Client: What surface of the target does this antibody Fv cover?

Consultant: It covers a glycine-rich loop of bacterial mercuric reductase, the start of the following helix and a neighboring stretch near the C-terminus of the chain shown. All structures and outcomes here are computed predictions, not measurements.

Client: These are the sequences, numbered sequentially along each chain.

Target: MTIELTVSGMSCGGCAASLQKALLAQPAVSTASVDFASSKAVIESELSKAELIALIEAKGFSAS

Starting Fv: VH: QVQLVQSGAEVKKPGASVKVSCKAFGYTFTKHVLHWVRQAPGQGLEWVGWIDPETGVANYAQKFQGRVTMTRDTSISTAYMELSRLRSDDTAVYYCARVDAERLVIDIWGQGTMVTVSS VL: DIQMTQSPSSVSASVGDRVTIACRASESIDKYLNWYQQRPGKAPQLLIYAADNLESGVPSRFSGSGSGTDFTLTINSLQPEDFATYYCQQNYDSPATFGGGTKLEIK

Predicted starting complex, target first:
């Protein structure tokens, strides 16, 4: 299932790339793209929206 | 002219709390993440955390988790850092620092606030 | 956390000299590396961002290079006002982390 989230709290130039890497490191995630210009994360995974938000918040961002 | 102006020096006893303010001028306060960074006398720079003024969401360095709170008041373009249960090794200059929204780099620093913790 | 190792910790040089300061990241940070100058008693100021881009108003005698894990700051033709401590900072991931600093003393 593909979930699109709005992500905010970009504090660094590499934040989008590092978040994308962290999401792709999850076994249940098959694809992830993070773009700070649009403030979007598009994630294909077996995880729920709530679980994805929790992962993104653990990296110090906001997701909705 | 982009500027961050911080509150004045503080002297505190161990166990007390301190709240440092950082007022933004010359830019849209809510569009730029703010870092808090400290520097003990004669030492390097240590990250304390950051706050997103738009949402009020903050992220703290692990060593400060449970002792630091970062807040803001968007009506006066001011960010705050409160550090509790102070110890002598919290003695440092505390800086707020702005992230430029386009380049996502820290480009503007406040003048710093000296916090001295002594008995 | 990404550790930043900076060397040397201090250097003493003469006006007109060329000085090189090294910074190494514990993992690849691409080109997300900033350099700051801190004069005594003052806040840090941005010199270079994204490894090799000079901040507006920074003299052309300053330059940065590197990507991945190894970065350098070079000051060509050192001037008296360059007496300061220099910090690298990785801008790839949270938490932001800084090198230990290089204190530049002018003979």
């Amino acid at each position: 299932m593909t979930i699109e989230l709005t992500v905010s709290g970009m504090s660094c130039g590499g934040c989008a790339a590092s978040l994308q890497k962290a999401l792709l490191a999850q076994p249940a995630v098959s694809t992830a793209s993070v773009d700070f210009a649009s403030s979007k994360a598009v994630i294909e995974s077996e995880l729920s929206k709530a679980e994805l938000i929790a992962l993104i918040e653990a990296k110090g961002f906001s997701a909705s | 002219q982009v500027q961050l102006v911080q509150s004045g020096a503080e002297v505190k006893k161990p166990g007390a709390s301190v709240k440092v303010s950082c007022k933004a001028f010359g830019y849209t306060f809510t569009k730029h993440v703010l870092h808090w960074v400290r520097q003990a006398p004669g030492q390097g720079l240590e990250w304390v955390g950051w706050i997103d003024p738009e949402t009020g969401v903050a992220n703290y360095a692990q060593k400060f988790q449970g002792r630091v709170t970062m807040t803001r008041d968007t009506s006066i373009s001011t960010a705050y850092m409160e550090l509790s249960r102070l110890r002598s090794d919290d003695t440092a200059v505390y800086y707020c620092a702005r992230v430029d929204a386009e380049r996502l780099v820290i480009d503007i620093w406040g003048q710093g606030t000296m916090v001295t913790v002594s008995s | 956390d990404i550790q930043m190792t900076q060397s040397p910790s201090s250097v003493s040089a003469s006006v007109g000299d060329r000085v090189t300061i090294a910074c190494r990241a514990s993992e690849s940070i691409d080109k997300y590396l900033n350099w700051y100058q801190q004069r005594p008693g003052k806040a840090p100021q941005l010199l270079i961002y994204a490894a090799d881009n000079l901040e507006s108003g920074v003299p052309s005698r300053f330059s940065g290079s590197g990507s991945g894990t190894d970065f350098t700051l070079t000051i060509n033709s050192l001037q008296p006002e360059d007496f300061a401590t220099y910090y690298c900072q990785q801008n790839y991931d949270s938490p932001a982390t800084f090198g230990g600093g290089t204190k530049l003393e002018i003979k």

Where do they meet?

Consultant: Binder residues take H: or L: for the heavy or light chain, and target residues have no prefix. H:V33, H:H35, H:W50 and H:V99 surround S11. H:L104, L:Y32 and L:N91 cover C12 through G14, while L:Y92 meets C15 and S18, and L:D93 forms a salt bridge with K59. Each mutant is compared with the parent, meaning the best design so far.

Client: What does H:R103L + L:Y32I + L:S94I do?

Consultant: It is expected to hurt, so the parent stays. L:Y32 in CDR-L1 lies against G13 and G14, whereas H:R103 only grazes G13 and L:S94 only grazes C12. Losing a flat ring over the glycines may matter, but the mutant cannot be placed reliably, and no single swap can be blamed.

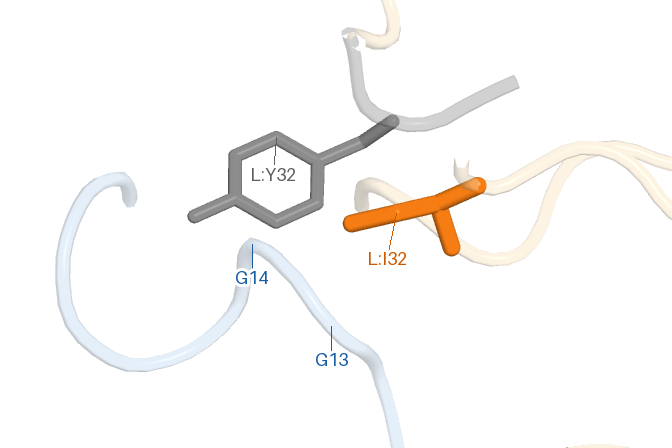
L:Y32I is shown near G13 and G14, with the old side chain gray, the new one orange and target residues blue. The close-ups each come from a single predicted structure, whose polar contacts are dashed; the text counts only contacts that most of the models share.

Client: And L:N91M?

Consultant: That is predicted to be severely damaging. In CDR-L3, L:N91 rests against C12 and hydrogen-bonds to the backbone of G13 and G14. Methionine is longer and lacks the amide, so it may disturb this close approach, though there is no dependable pose to show it.

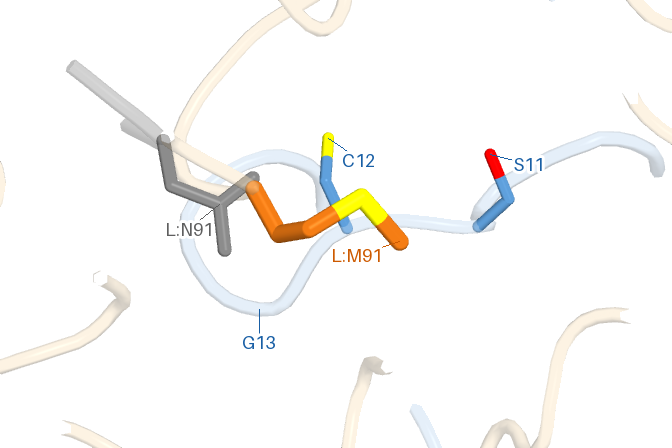
L:N91M is shown beside S11, C12 and G13.

Client: How about H:H35L + H:D52T + L:Y92M?

Consultant: The combination is computed to be strongly unfavorable. In the parent, H:H35 hydrogen-bonds to the S11 backbone, H:D52 brushes S8 and G9, and L:Y92 bonds through its backbone to C15 and S18. Leucine cannot replace histidine's hydrogen bond, but with simultaneous swaps and an uncertain pose, the cause stays open.

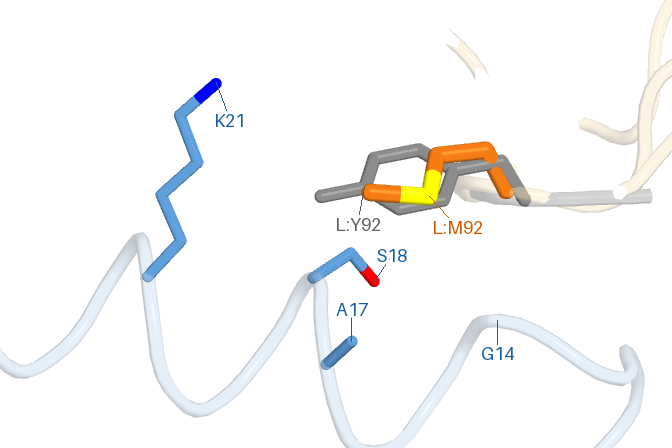
L:Y92M is laid onto the parent's pose near G14, A17, S18 and K21.

Client: What happens with H:V33Y?

Consultant: This swap is expected to help, and the mutant becomes the parent. Valine in CDR-H1 reaches only S11. Tyrosine keeps that contact, extends over G9 and hydrogen-bonds to its backbone. Glycine leaves the main chain exposed, which probably suits a flat ring. Nearby, H:W50 gives up resting on S11 and gains contact with S8 and the G60 backbone.

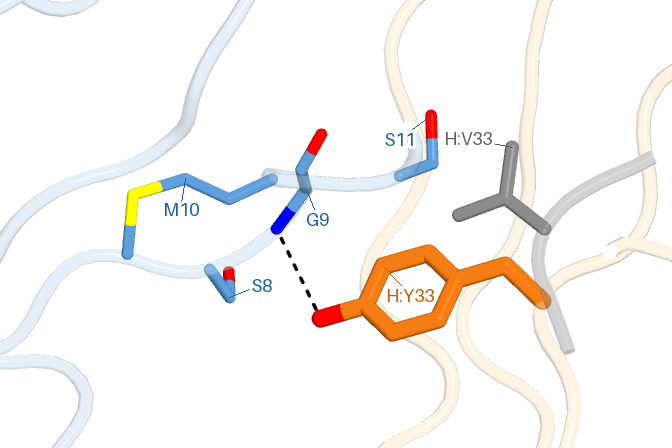
H:V33Y is shown with S8, G9, M10 and S11.

Client: And H:Y33K?

Consultant: Lysine is predicted to be damaging. Its pose is unresolved, but a flexible, charged chain plausibly makes a poor substitute for a ring lying across G9 and S11.

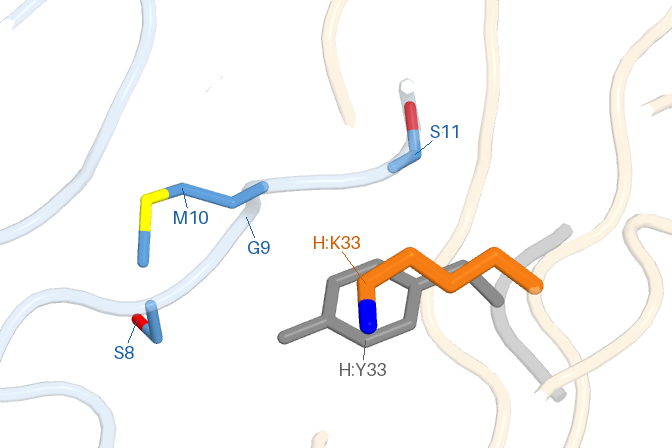
H:Y33K is shown along target residues S8 through S11.

Client: What about H:L104V?

Consultant: It is predicted to be tolerated, with no clear gain, so the parent keeps leucine. Both residues sit against C12, G13 and F36 from CDR-H3 and share a main-chain hydrogen bond with G13. The smaller aliphatic side chain seems sufficient, despite some shifted contacts elsewhere.

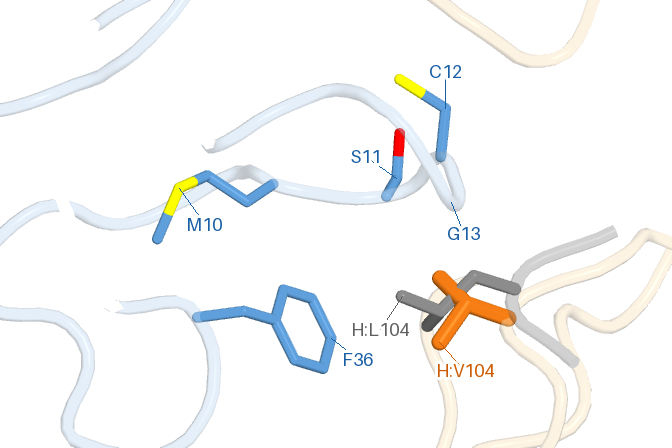
H:L104V is shown near C12, G13 and F36.

Client: How does H:W50N + L:Y92S + L:S94L fare?

Consultant: It is computed to be favorable, and all three swaps carry forward. In CDR-H2, H:N50 trades tryptophan's contacts with S8, G9 and G60 for a hydrogen bond to S11. L:S92 keeps a backbone bond to S18 but loses tyrosine's packing and the bond to C15. L:L94 reaches C12 and C15 as well as F61, which serine already touches. Filling that nonpolar patch may outweigh the losses, but this mutant alone cannot assign credit.

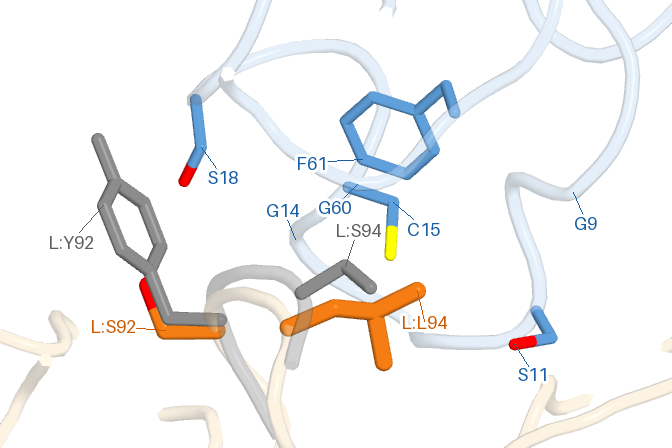
L:Y92S and L:S94L are shown near G14, C15, S18, G60 and F61.

Client: What of H:N59D + H:L104F + L:D93T?

Consultant: Together they are expected to hurt badly. H:N59 lies against G60 and F61 and hydrogen-bonds to S62, while aspartate holds no lasting contact. L:T93 loses the salt bridge to K59. H:F104 still meets C12 and F36 and bonds to G13. The losses near the target's C-terminus could explain the drop, although the swaps are not separated.

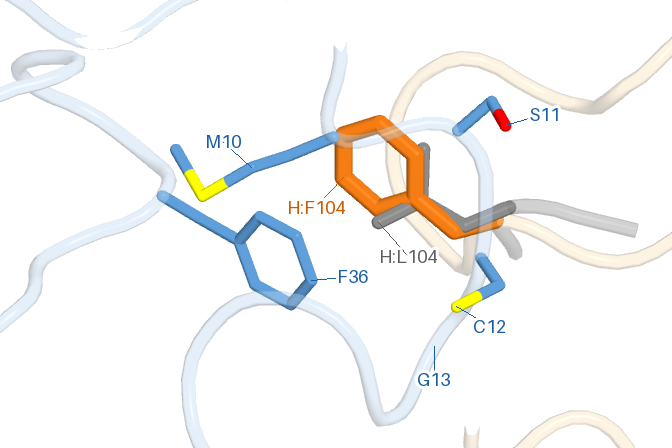
H:L104F is shown with S11, C12, G13 and F36.

Client: And H:Y33F?

Consultant: The change is computed to be neutral, and tyrosine stays. Phenylalanine gives up the hydrogen bond to G9 but covers G9, M10 and S11. That suggests the ring matters more than the hydroxyl.

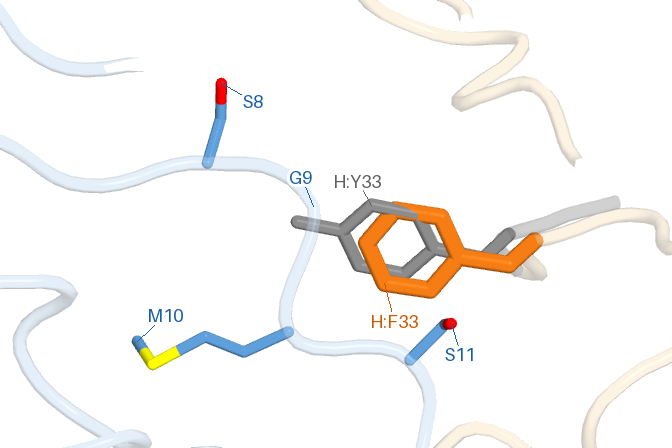
H:Y33F is shown beside S8, G9, M10 and S11.

Client: What does H:V99H do?

Consultant: It is predicted to be damaging. Valine in CDR-H3 simply leans on S11. Histidine adds a hydrogen bond to the S11 backbone and touches C12, but H:L104 loses its own contact with C12. The larger residue may crowd its neighbor, so added contacts need not mean a better design.

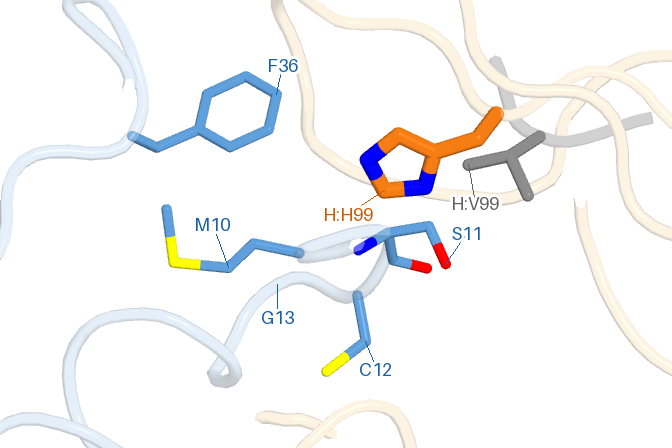
H:V99H is shown near M10, S11, C12, G13 and F36.

Client: How about L:N91H?

Consultant: Histidine here is computed to be unfavorable. The main-chain bonds to G13 and G14 survive, and new bonds to G13 appear, but asparagine's fit against C12 is gone. H:L104 also loses its bond to G13, and H:V99 its contact with S11. Taken with methionine, this suggests little room for a larger side chain.

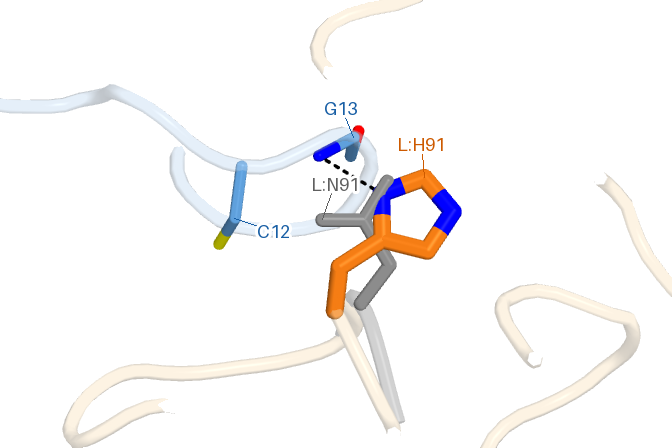
L:N91H is shown with C12 and G13.

Client: And H:V99Q?

Consultant: It is expected to hurt. Glutamine only skims S11 and C12, where valine sits against S11, and H:Y33 loses its hold on G9. Like histidine, it is probably too large or too polar for this spot.

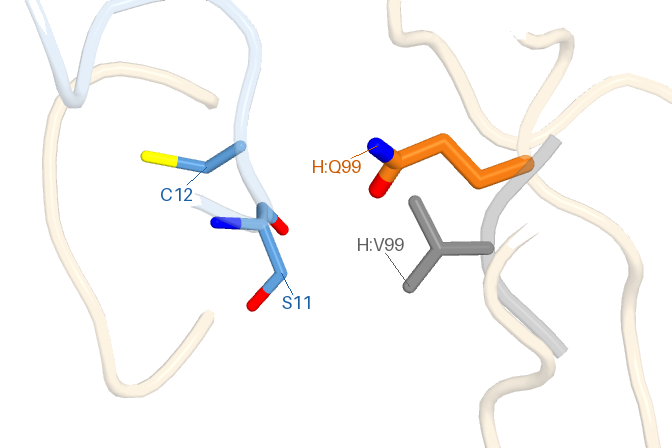
H:V99Q is shown beside S11 and C12.

Client: What happens with H:N59Y?

Consultant: Tyrosine is predicted to be tolerated but no better, so the parent is unchanged. It keeps contact with G60 while dropping asparagine's contacts with F61 and S62. The contacts do not explain why those losses cost so little.

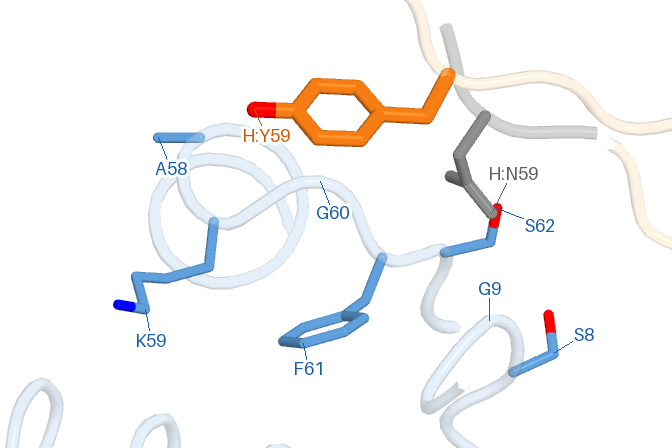
H:N59Y is shown near K59, G60, F61 and S62.

Client: What about H:Y33G?

Consultant: Removing the side chain is computed to be unfavorable. Glycine keeps none of tyrosine's steady contacts with G9 and S11, and L:L94 slips away from F61. H:D52 picks up G9, apparently without making up for the ring.

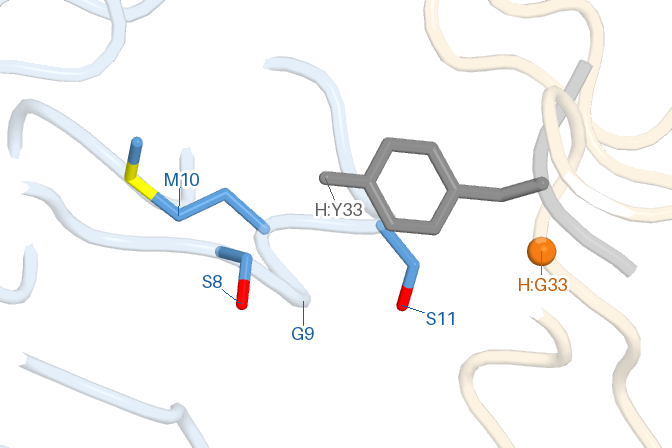
H:Y33G is shown along target residues S8 through S11.

Client: And H:N50W?

Consultant: Restoring tryptophan is predicted to be advantageous, giving a new parent. Asparagine offers a hydrogen bond to S11, whereas the indole spans S8, G9, F61 and S62 and bonds to the G60 backbone. H:H35 takes over bonding to S11. A broad ring seems well suited to bridging the two target segments. It also follows that the earlier triple mutant probably owes its gain to the light-chain pair.

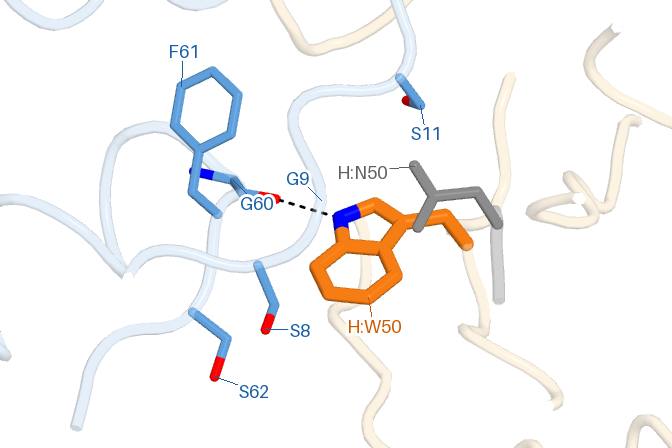
H:N50W is shown with S8, G9, S11, G60, F61 and S62.

Client: How does L:A96L fare?

Consultant: It is expected to help, and the swap is kept. Alanine in CDR-L3 makes no persistent contact with the target, while leucine reaches C12. The longer nonpolar side chain probably fills space beside the cysteine.

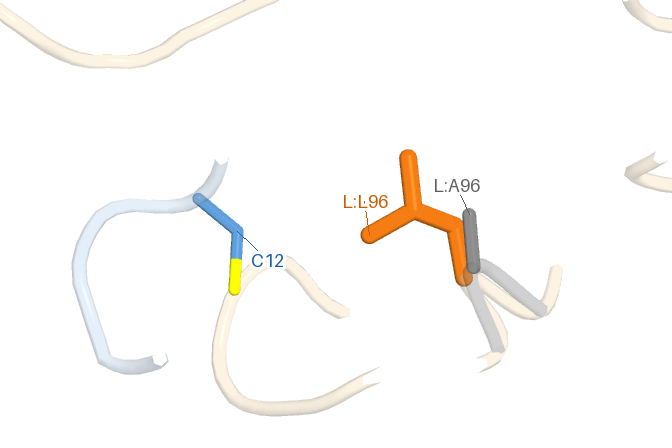
L:A96L is shown next to C12.

Client: What does H:Y33V do in this parent?

Consultant: It is predicted to be highly damaging. Valine retains S11 but loses both the packing and the hydrogen bond at G9. H:N59 also loses bonds to the E57 and G60 backbones, and L:L96 parts from C12. The ring may therefore help seat the wider interface.

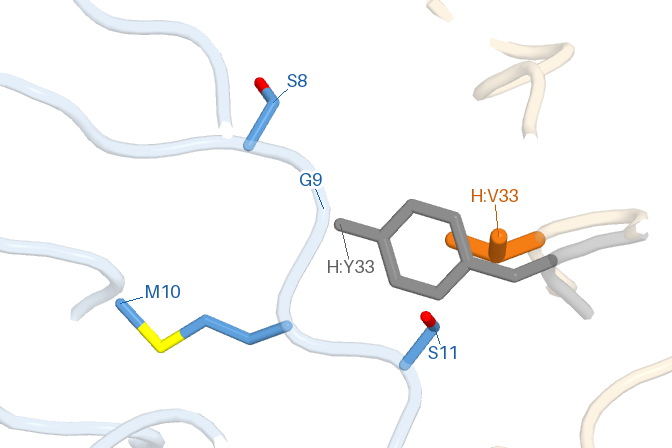
H:Y33V is shown near S8, G9, M10 and S11.

Client: And L:L94S?

Consultant: That is computed to be very unfavorable. Leucine nestles against C15, G60 and F61, whereas serine merely brushes K59. H:W50 also loses contact with S8, G60 and F61. This single swap isolates the value of L:L94, which seems both to fill the nonpolar patch and to support the tryptophan.

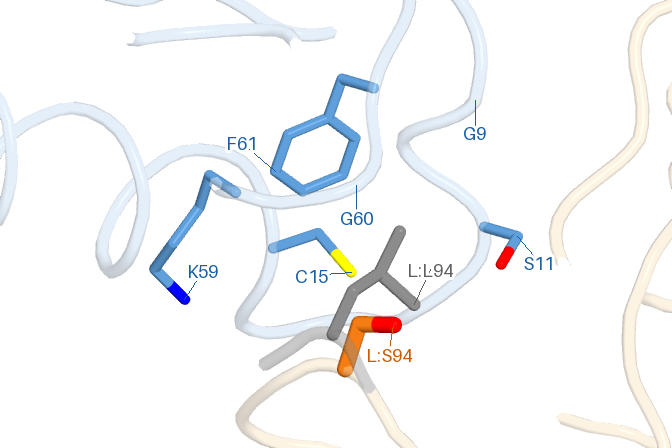
L:L94S is shown with C15, K59, G60 and F61.

Client: Which design comes out best overall?

Consultant: The one carrying H:V33Y + L:Y92S + L:S94L + L:A96L, with H:W50 as in the starting Fv. It is predicted to be far better than the start, and its interface is modelled with confidence.

Its sequence: VH: QVQLVQSGAEVKKPGASVKVSCKAFGYTFTKHYLHWVRQAPGQGLEWVGWIDPETGVANYAQKFQGRVTMTRDTSISTAYMELSRLRSDDTAVYYCARVDAERLVIDIWGQGTMVTVSS VL: DIQMTQSPSSVSASVGDRVTIACRASESIDKYLNWYQQRPGKAPQLLIYAADNLESGVPSRFSGSGSGTDFTLTINSLQPEDFATYYCQQNSDLPLTFGGGTKLEIK

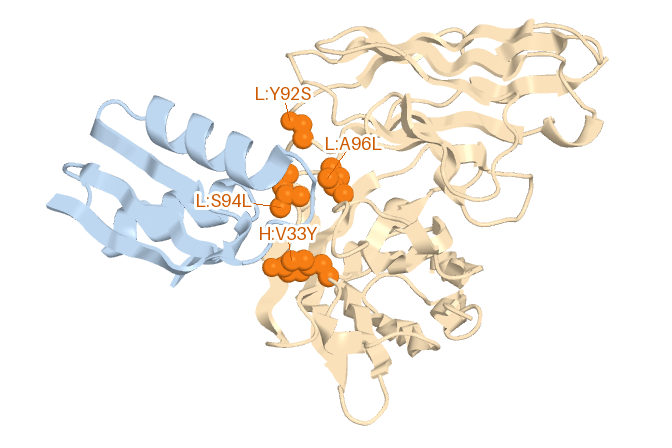
The whole final complex is shown with the target pale blue, the binder pale orange and side chains that differ from the start as orange spheres.

Client: So what does this target want from a binder?

Consultant: The predictions favor flat rings over the exposed backbone around G9: tyrosine or phenylalanine at H:33, and tryptophan at H:50 reaching across to F61. They favor leucine at L:94 against C15 and F61, and at L:96 against C12. Close to S11 through G14, they prefer compact residues, namely valine at H:99, asparagine at L:91, and leucine or valine at H:104.

The best design also keeps H:H35 at S11, L:Y32 over G13 and G14, L:S92 at S18 and L:D93 paired with K59, though these positions change only in combinations, so their individual worth is uncertain. H:59 accepts asparagine or tyrosine. The predictions argue against small or charged replacements for the ring at H:33, small polar residues at H:50 or L:94, and bulkier ones at H:99 or L:91, even when they add a hydrogen bond.